# A minibinder against a Streptomyces serine/threonine-protein kinase

The target was a Streptomyces serine/threonine-protein kinase, possibly a single domain of it. All structures and binding effects here were model predictions, and experiments might show otherwise.

Target sequence: MDELGPDDAREIAGYRLRARLGEGGMGVVYLSHTRGGQPVALKVVRREYAQDQEFRRRFTQEVDAARRVHGAYTAPVLDSFTDGPEPWLAVSYVPGPSLSSAVTRHGALPVPTVLQLLGGIAEALQTIHAAGVIHRDLKPSNVLLASDGPRVIDFGIARA

Starting design: DALDRLVDYLSRFDPRHEEYYEKFERKLRRIIERAEEDGALDIEEILELIAALAEYIRAVARNR

Predicted complex (target, then binder):
Amino acid sequence: MDELGPDDAREIAGYRLRARLGEGGMGVVYLSHTRGGQPVALKVVRREYAQDQEFRRRFTQEVDAARRVHGAYTAPVLDSFTDGPEPWLAVSYVPGPSLSSAVTRHGALPVPTVLQLLGGIAEALQTIHAAGVIHRDLKPSNVLLASDGPRVIDFGIARA
Amino acid sequence: DALDRLVDYLSRFDPRHEEYYEKFERKLRRIIERAEEDGALDIEEILELIAALAEYIRAVARNR
Repeated sequence: MDELGPDDAREIAGYRLRARLGEGGMGVVYLSHTRGGQPVALKVVRREYAQDQEFRRRFTQEVDAARRVHGAYTAPVLDSFTDGPEPWLAVSYVPGPSLSSAVTRHGALPVPTVLQLLGGIAEALQTIHAAGVIHRDLKPSNVLLASDGPRVIDFGIARA
Repeated sequence: DALDRLVDYLSRFDPRHEEYYEKFERKLRRIIERAEEDGALDIEEILELIAALAEYIRAVARNR
């Protein structure tokens, strides 16, 4: 979690941006809160990619897919806006490191922990699949380690 | 015992994809058995299992 830089907006659509949670090729993920104080991860498409119709279509598909997914071991969608100059998606914030971060920091994970994670990941994927979504890019950076189990995030572009 | 519970759970996803499941199960059991001798899985083993799990679940998700 990093401080906002000089190029970061301070607010998007009423969500006051508090910190950077991460950055990908298409956008930035910020920590914010709802009006009631619920923490959210706000994924925002960068303006240079927002003018690309293919990126916008992919992002809209990701939002639509994410809204269909309801279940354990996923992060629910709270809000979204895909039609503006900077499209965004707000999901419930999951406190905890990614699996990628955890393995990099520790080098290895105990066998019982890995078996528990595989079970939770499988249940998350089943939930995603039941919603008609195929997660095309499951990797350790897309798995968060919450205190009560894993969370599969960032479903990628669903296969047609 | 935890391994047996996981295997039982995963085998229920879609019986029509049994050959995909059997490939995944063999890999899972081999890696977990080796890693139990050391008590832990390293990053390479964890990545391999996640990739194999994702492949199995994608095969199940295809309705073809």

The 64-residue binder began with three helices. L3, L6, Y9 and F13 of helix 1 lay along the target helix spanning V111 to H129, which I32 of helix 2 also reached. In the following loop, G39 and L41 made backbone hydrogen bonds to target V111 and L109. Helix 3 laid mostly nonpolar side chains across target V103, L118, I121, L125, I134, L138 and P140.

## The binder loop and helix 3

The first variant was A35M/L41Y. A35 had only grazed target V111, while the L41 side chain rested against V111 and V114. Predicted binding was far weaker. The variant could not be placed reliably on the target, so no contacts explained the loss, though either larger residue might have crowded the area around V111.

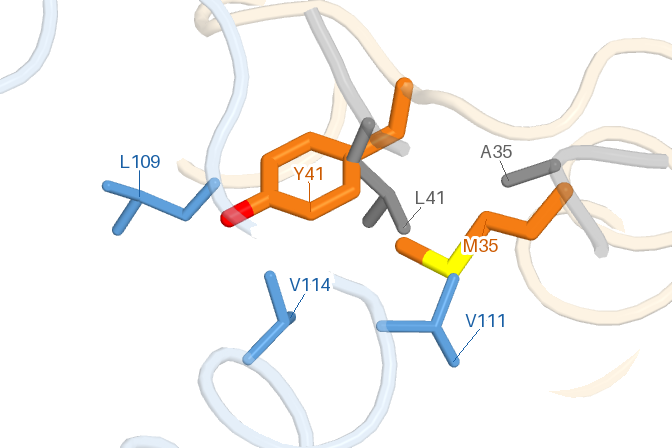
L41Y and A35M beside target L109, V111 and V114, with old side chains gray, new ones orange and target residues blue. Each close-up shows one of several predicted models, with close polar atoms joined by dashes; the description keeps to bonds found in a majority of the models.

A40I/L53F changed a loop alanine that skimmed target A108 to V111 and a leucine seated against L118, I121 and A122. It ranked much worse. I40 met target L109 and P110, and F53 added L138 to the leucine's partners. The added contacts did not explain the result, although the ring may have fitted poorly.

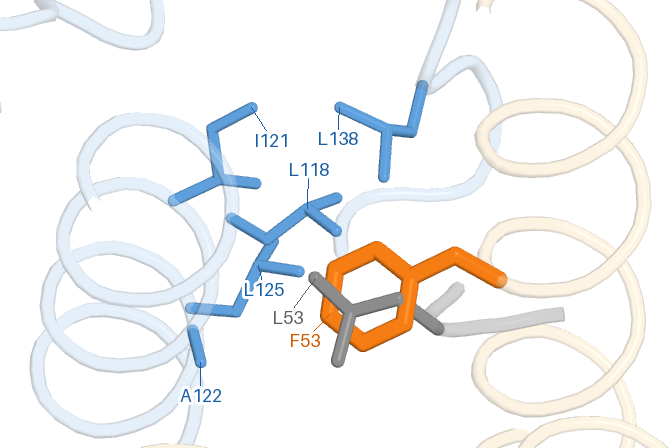
L53F among target L118, I121, A122, L125 and L138.

In L47R/I50V, the replaced residues had touched target P140 and L138, respectively. The pair was expected to enhance affinity and became the running best. R47 stayed against P140, V50 touched L138 and K139, and binder A2, A40 and I43 gained contacts. Arginine may have suited a partly exposed site, offering a nonpolar stem and a water-friendly tip, but neither mutation was tested alone.

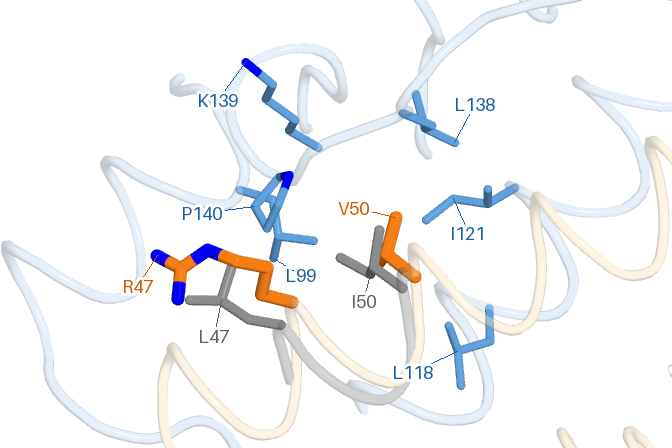
I50V and L47R near target L138, K139 and P140.

On that new background came L49F/A51L. L49 had leaned on target L118, and A51 had no consistent partner. The predicted loss was large. No dependable binding mode emerged, leaving it only a guess that extra bulk had disturbed the seating of helix 3.

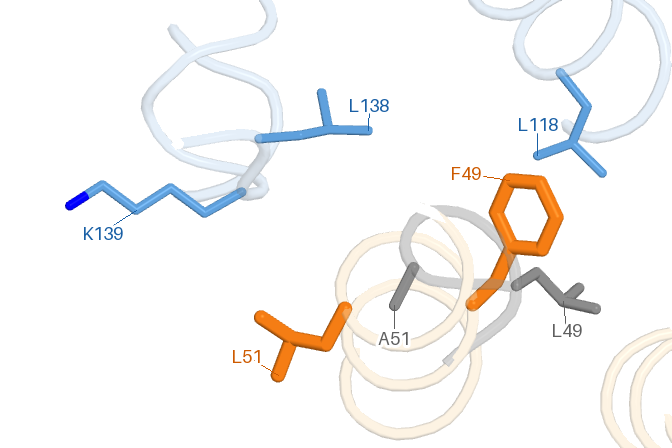
L49F and A51L with target L118, L138 and K139.

I32M/A54R altered residues touching target V111 and L138, respectively. It was predicted to destabilize the complex severely. M32 reached V111 and L115, and R54 remained against L138. The contacts gave no clear cause, though a long, charged residue plausibly fitted badly where alanine had met a leucine.

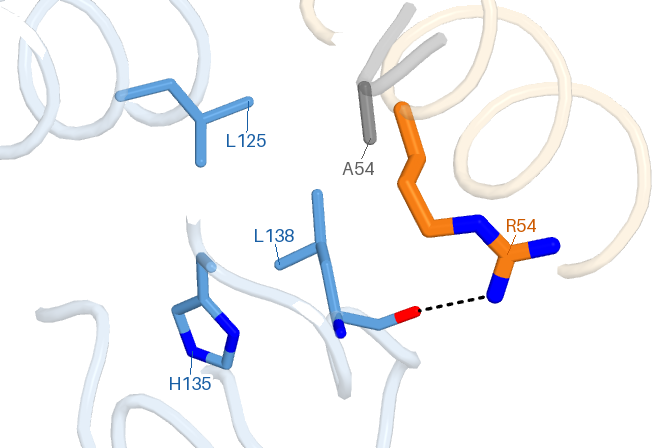
A54R near target L125, H135 and L138.

L41H/D42F replaced the leucine lying against target V111 and V114 and an aspartate that brushed V103 and A108. This variant ranked far below the running best. Its position on the target was uncertain. A polar ring may have been a poor substitute between two valines, but D42F could also have contributed.

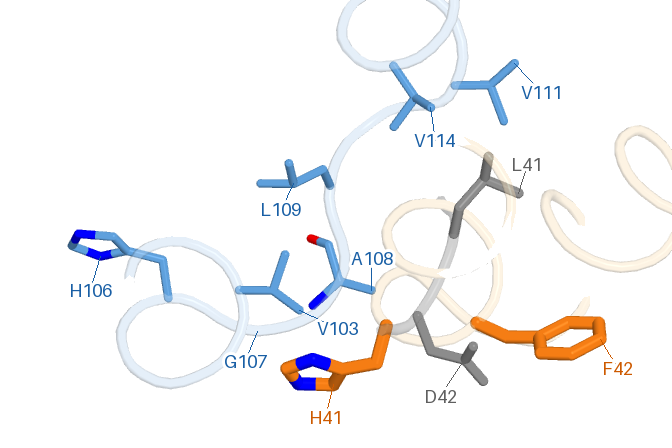
L41H and D42F laid onto the earlier design's pose, near target V103, A108, L109, V111 and V114.

Y9F/L41A removed the hydroxyl from a tyrosine touching target E123 and shortened the loop leucine beside V111 and V114. It was expected to reduce affinity sharply. F9 still touched E123, and binder L53 gained L125. A41 kept the backbone bond to L109 but lost both valines, suggesting that the bond could not make up for the missing side chain.

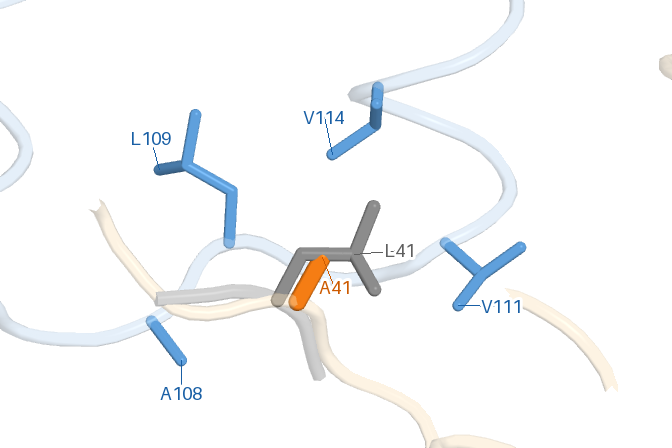
L41A with target A108, L109, V111 and V114.

Next was A40V/I57F. A40 now touched target A108, while I57 lay against L125 and H129 and made a backbone hydrogen bond to H129. Predicted binding was stronger, and this became the running best, carrying R47 and V50 with it. V40 added target L109, and F57 added A122 and Q126 while keeping the earlier contacts. Binder I32 and A61 lost contacts, and L53 gained L125. Broader nonpolar coverage probably helped, though the credit could not be divided.

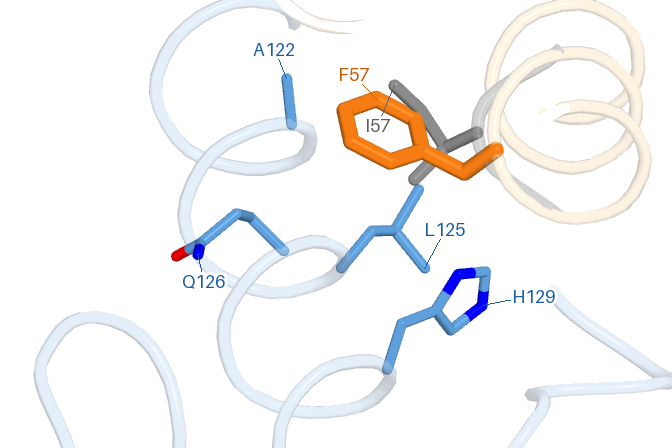
I57F against target A122, L125, Q126 and H129.

L41A/A54R combined two earlier mutations, at residues touching target V111 and V114 and target L138, respectively. The result was a large predicted loss. A41 again gave up both valines, while R54 stayed against L138 and hydrogen bonded to the R136 backbone. That new bond apparently could not offset the lost packing, or the arginine carried a cost of its own.

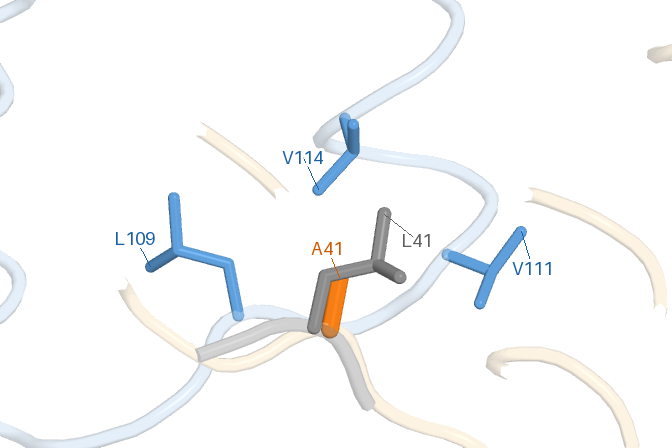
L41A beside target L109, V111 and V114.

## Helix 1 and the wider contact surface

In Y9F/R62E, the tyrosine had only lightly touched target G119, A122 and E123, and R62 had no regular partner. The ranking was essentially unchanged, so the running best was kept. F9 settled against A122, E123 and Q126, and E62 formed a salt bridge with target R136. Binder A61 gained contacts while L6 and F13 lost some, perhaps evening things out. Exposed salt bridges also often contribute little, because water competes for the charges.

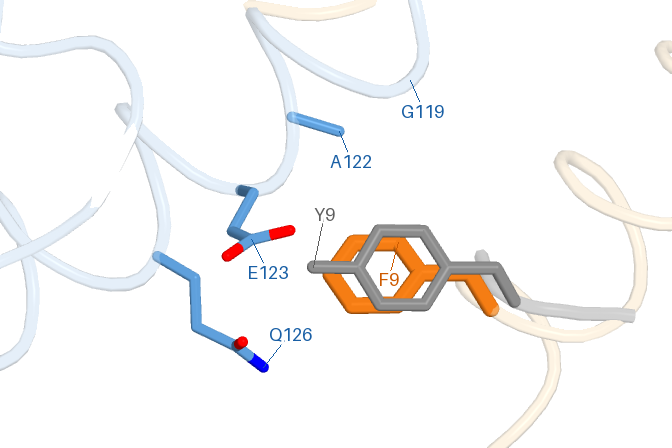
Y9F near target G119, A122, E123 and Q126.

L3M/Y9F paired the same change at the loosely engaged tyrosine with one at a leucine touching target L115. Predicted binding stayed about level. M3 kept L115, F9 again met A122, E123 and Q126, and binder L6 lost L115. The tyrosine hydroxyl seemed dispensable, pointing to L41A as the likelier cause of the earlier Y9F/L41A loss.

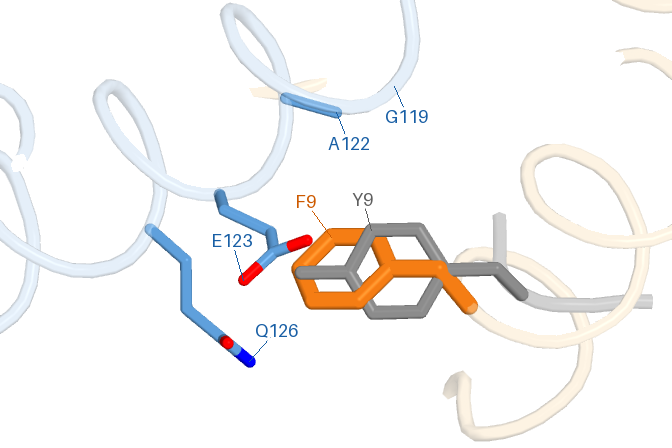
Y9F alongside target G119, A122, E123 and Q126.

I32E/F57V changed an isoleucine now just skirting target V111 and L115, and the ring covering A122, L125, Q126 and H129. It ranked much worse. E32 remained marginal, V57 lost A122 and Q126, and binder L6 lost L115. Reduced coverage was a plausible cause, as was a charge at a position that may have supported the binder's own core.

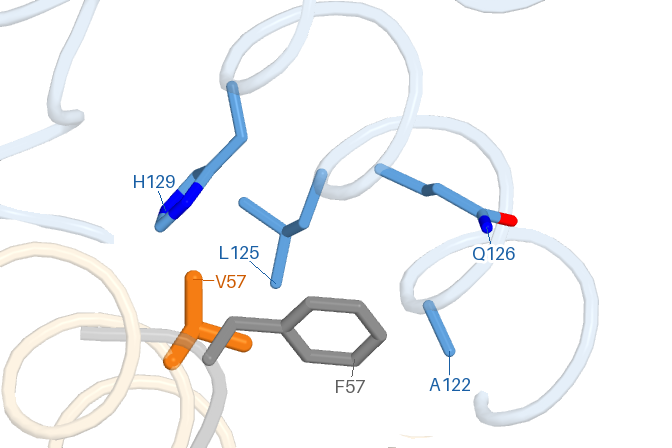
F57V with target A122, L125, Q126 and H129.

R47W/L53Y put aromatic residues where arginine had touched target P140 and leucine had touched L118, I121, A122 and L125. The pair was predicted to destabilize the complex greatly. W47 spread across L138, K139 and P140, but Y53 lost L118 and I121, and binder F57 lost A122 and its bond to H129. Together with the L53F variant, this suggested that rings suited position 53 poorly.

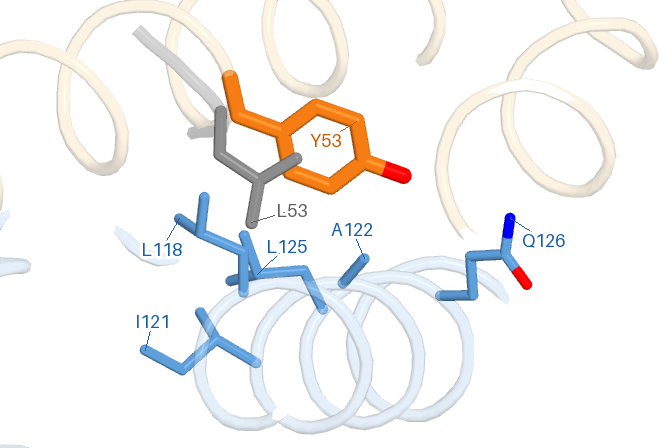
L53Y among target L118, I121, A122, L125 and Q126.

L41I/L49Y replaced the leucine against target V111 and V114 and the one against L118. Predicted binding was much weaker, with no trustworthy placement from which to read contacts. Isoleucine's earlier branching might have mattered, or position 49 might again have lacked room for a ring.

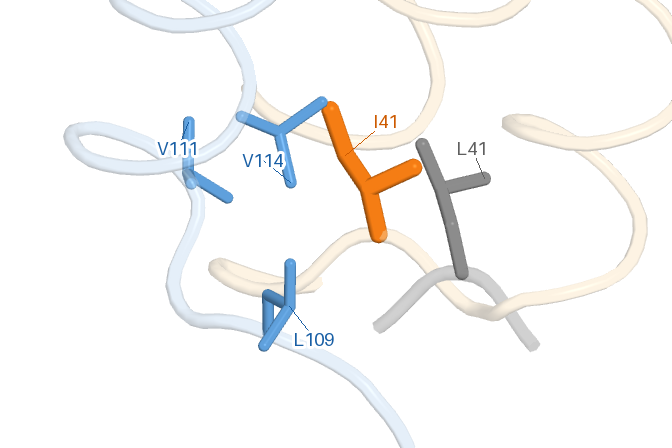
L41I near target L109, V111 and V114.

## The ends of the helices and their neighbors

L3I/I43M altered a leucine on target L115 and an isoleucine on V103 and P140. Expected affinity hardly moved. I3 kept L115, and M43 added S100. Binder L28 and I32 gained contacts, while L6 lost L115 and F57 lost its hydrogen bond. Both positions appeared to tolerate a different aliphatic shape.

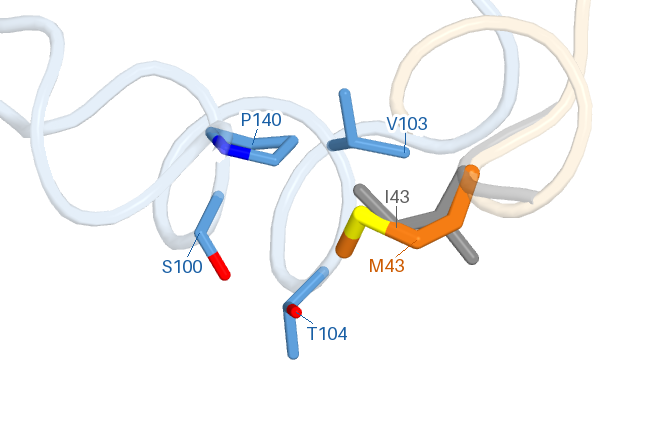
I43M with target S100, V103, T104 and P140.

In L6M/R58F, the leucine had touched target L115 and L118, and the arginine had lain against I134 and hydrogen bonded to the H135 backbone. The variant ranked worse. M6 traded L115 for G119, and F58 kept I134 but could not supply the bond. Either change could have accounted for the decline.

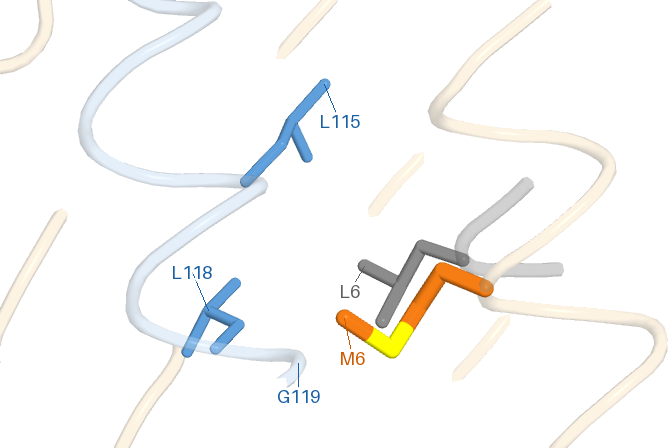
L6M beside target L115, L118 and G119.

L6I/V40E changed residues touching target L115 and L118 and target A108 and L109, respectively. It was expected to reduce affinity. Both new residues kept those partners, so the contacts did not explain the loss. Isoleucine's lower helix propensity, or a charge beside nonpolar residues, may have played a part.

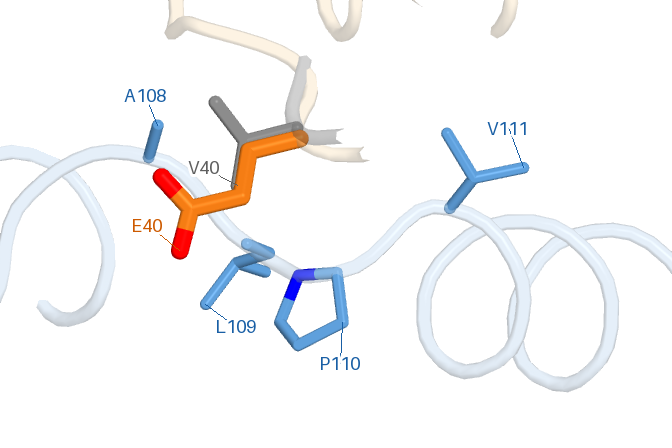
V40E near target A108, L109, P110 and V111.

L3V/V50I shortened the leucine on target L115 and restored isoleucine where valine had touched L138 and K139. It ranked about even with the running best and was not adopted. V3 kept L115, while I50 touched I121, L138 and P140. Valine therefore seemed inessential at position 50, hinting that L47R had mattered more in the earlier gain, though without isolating it.

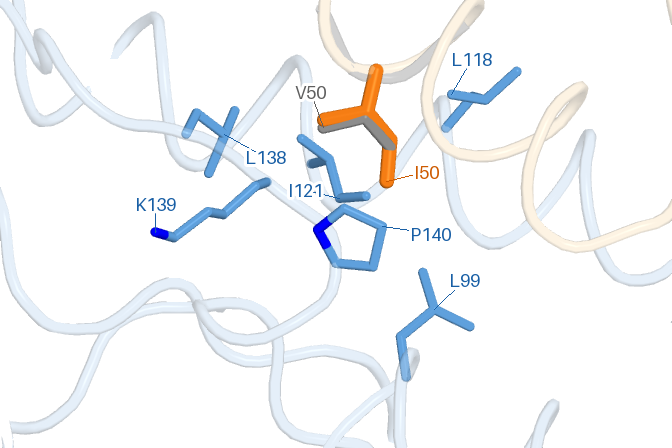
V50I among target I121, L138, K139 and P140.

## What this target wants from a binder

The best design was A40V/L47R/I50V/I57F, which ranked better than the start and had a confidently modelled interface.

Final design: DALDRLVDYLSRFDPRHEEYYEKFERKLRRIIERAEEDGVLDIEEIRELVAALAEYFRAVARNR

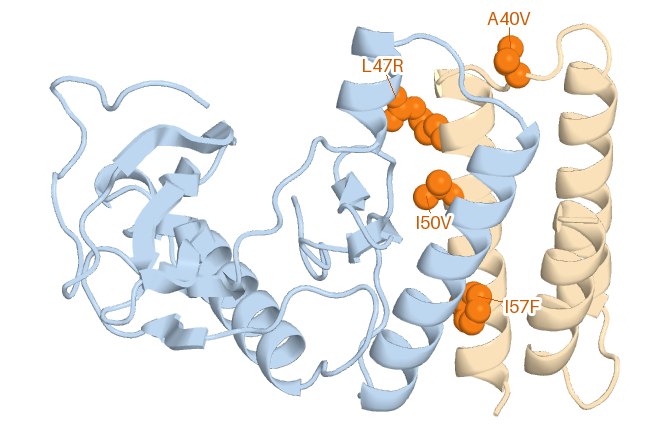
The final complex, with the target pale blue, the binder pale orange and side chains that differ from the start as orange spheres.

The predictions favored a binder loop held by backbone bonds from G39 and L41 to target V111 and L109, with leucine at 41 against V111 and V114. Along helix 3, they favored leucines at 49 and 53 over target L118, alanine at 54 against L138, and phenylalanine at 57 across A122, L125, Q126 and H129. The best design also had valine at 40, leucine at 6 on target L115 and L118, arginine at 47 on P140, and arginine at 58 bonded to the H135 backbone. Positions 3, 43 and 50 accepted the aliphatic alternatives tried, and position 9 accepted tyrosine or phenylalanine.

The predictions argued against replacing L41 or L6, and against rings at 49 or 53, arginine at 54, and glutamate at 32 or 40. Because every mutation came in a pair, these remained inferences. Extra contacts alone did not reliably bring a predicted gain, and the shape of the nonpolar fit appeared to matter more.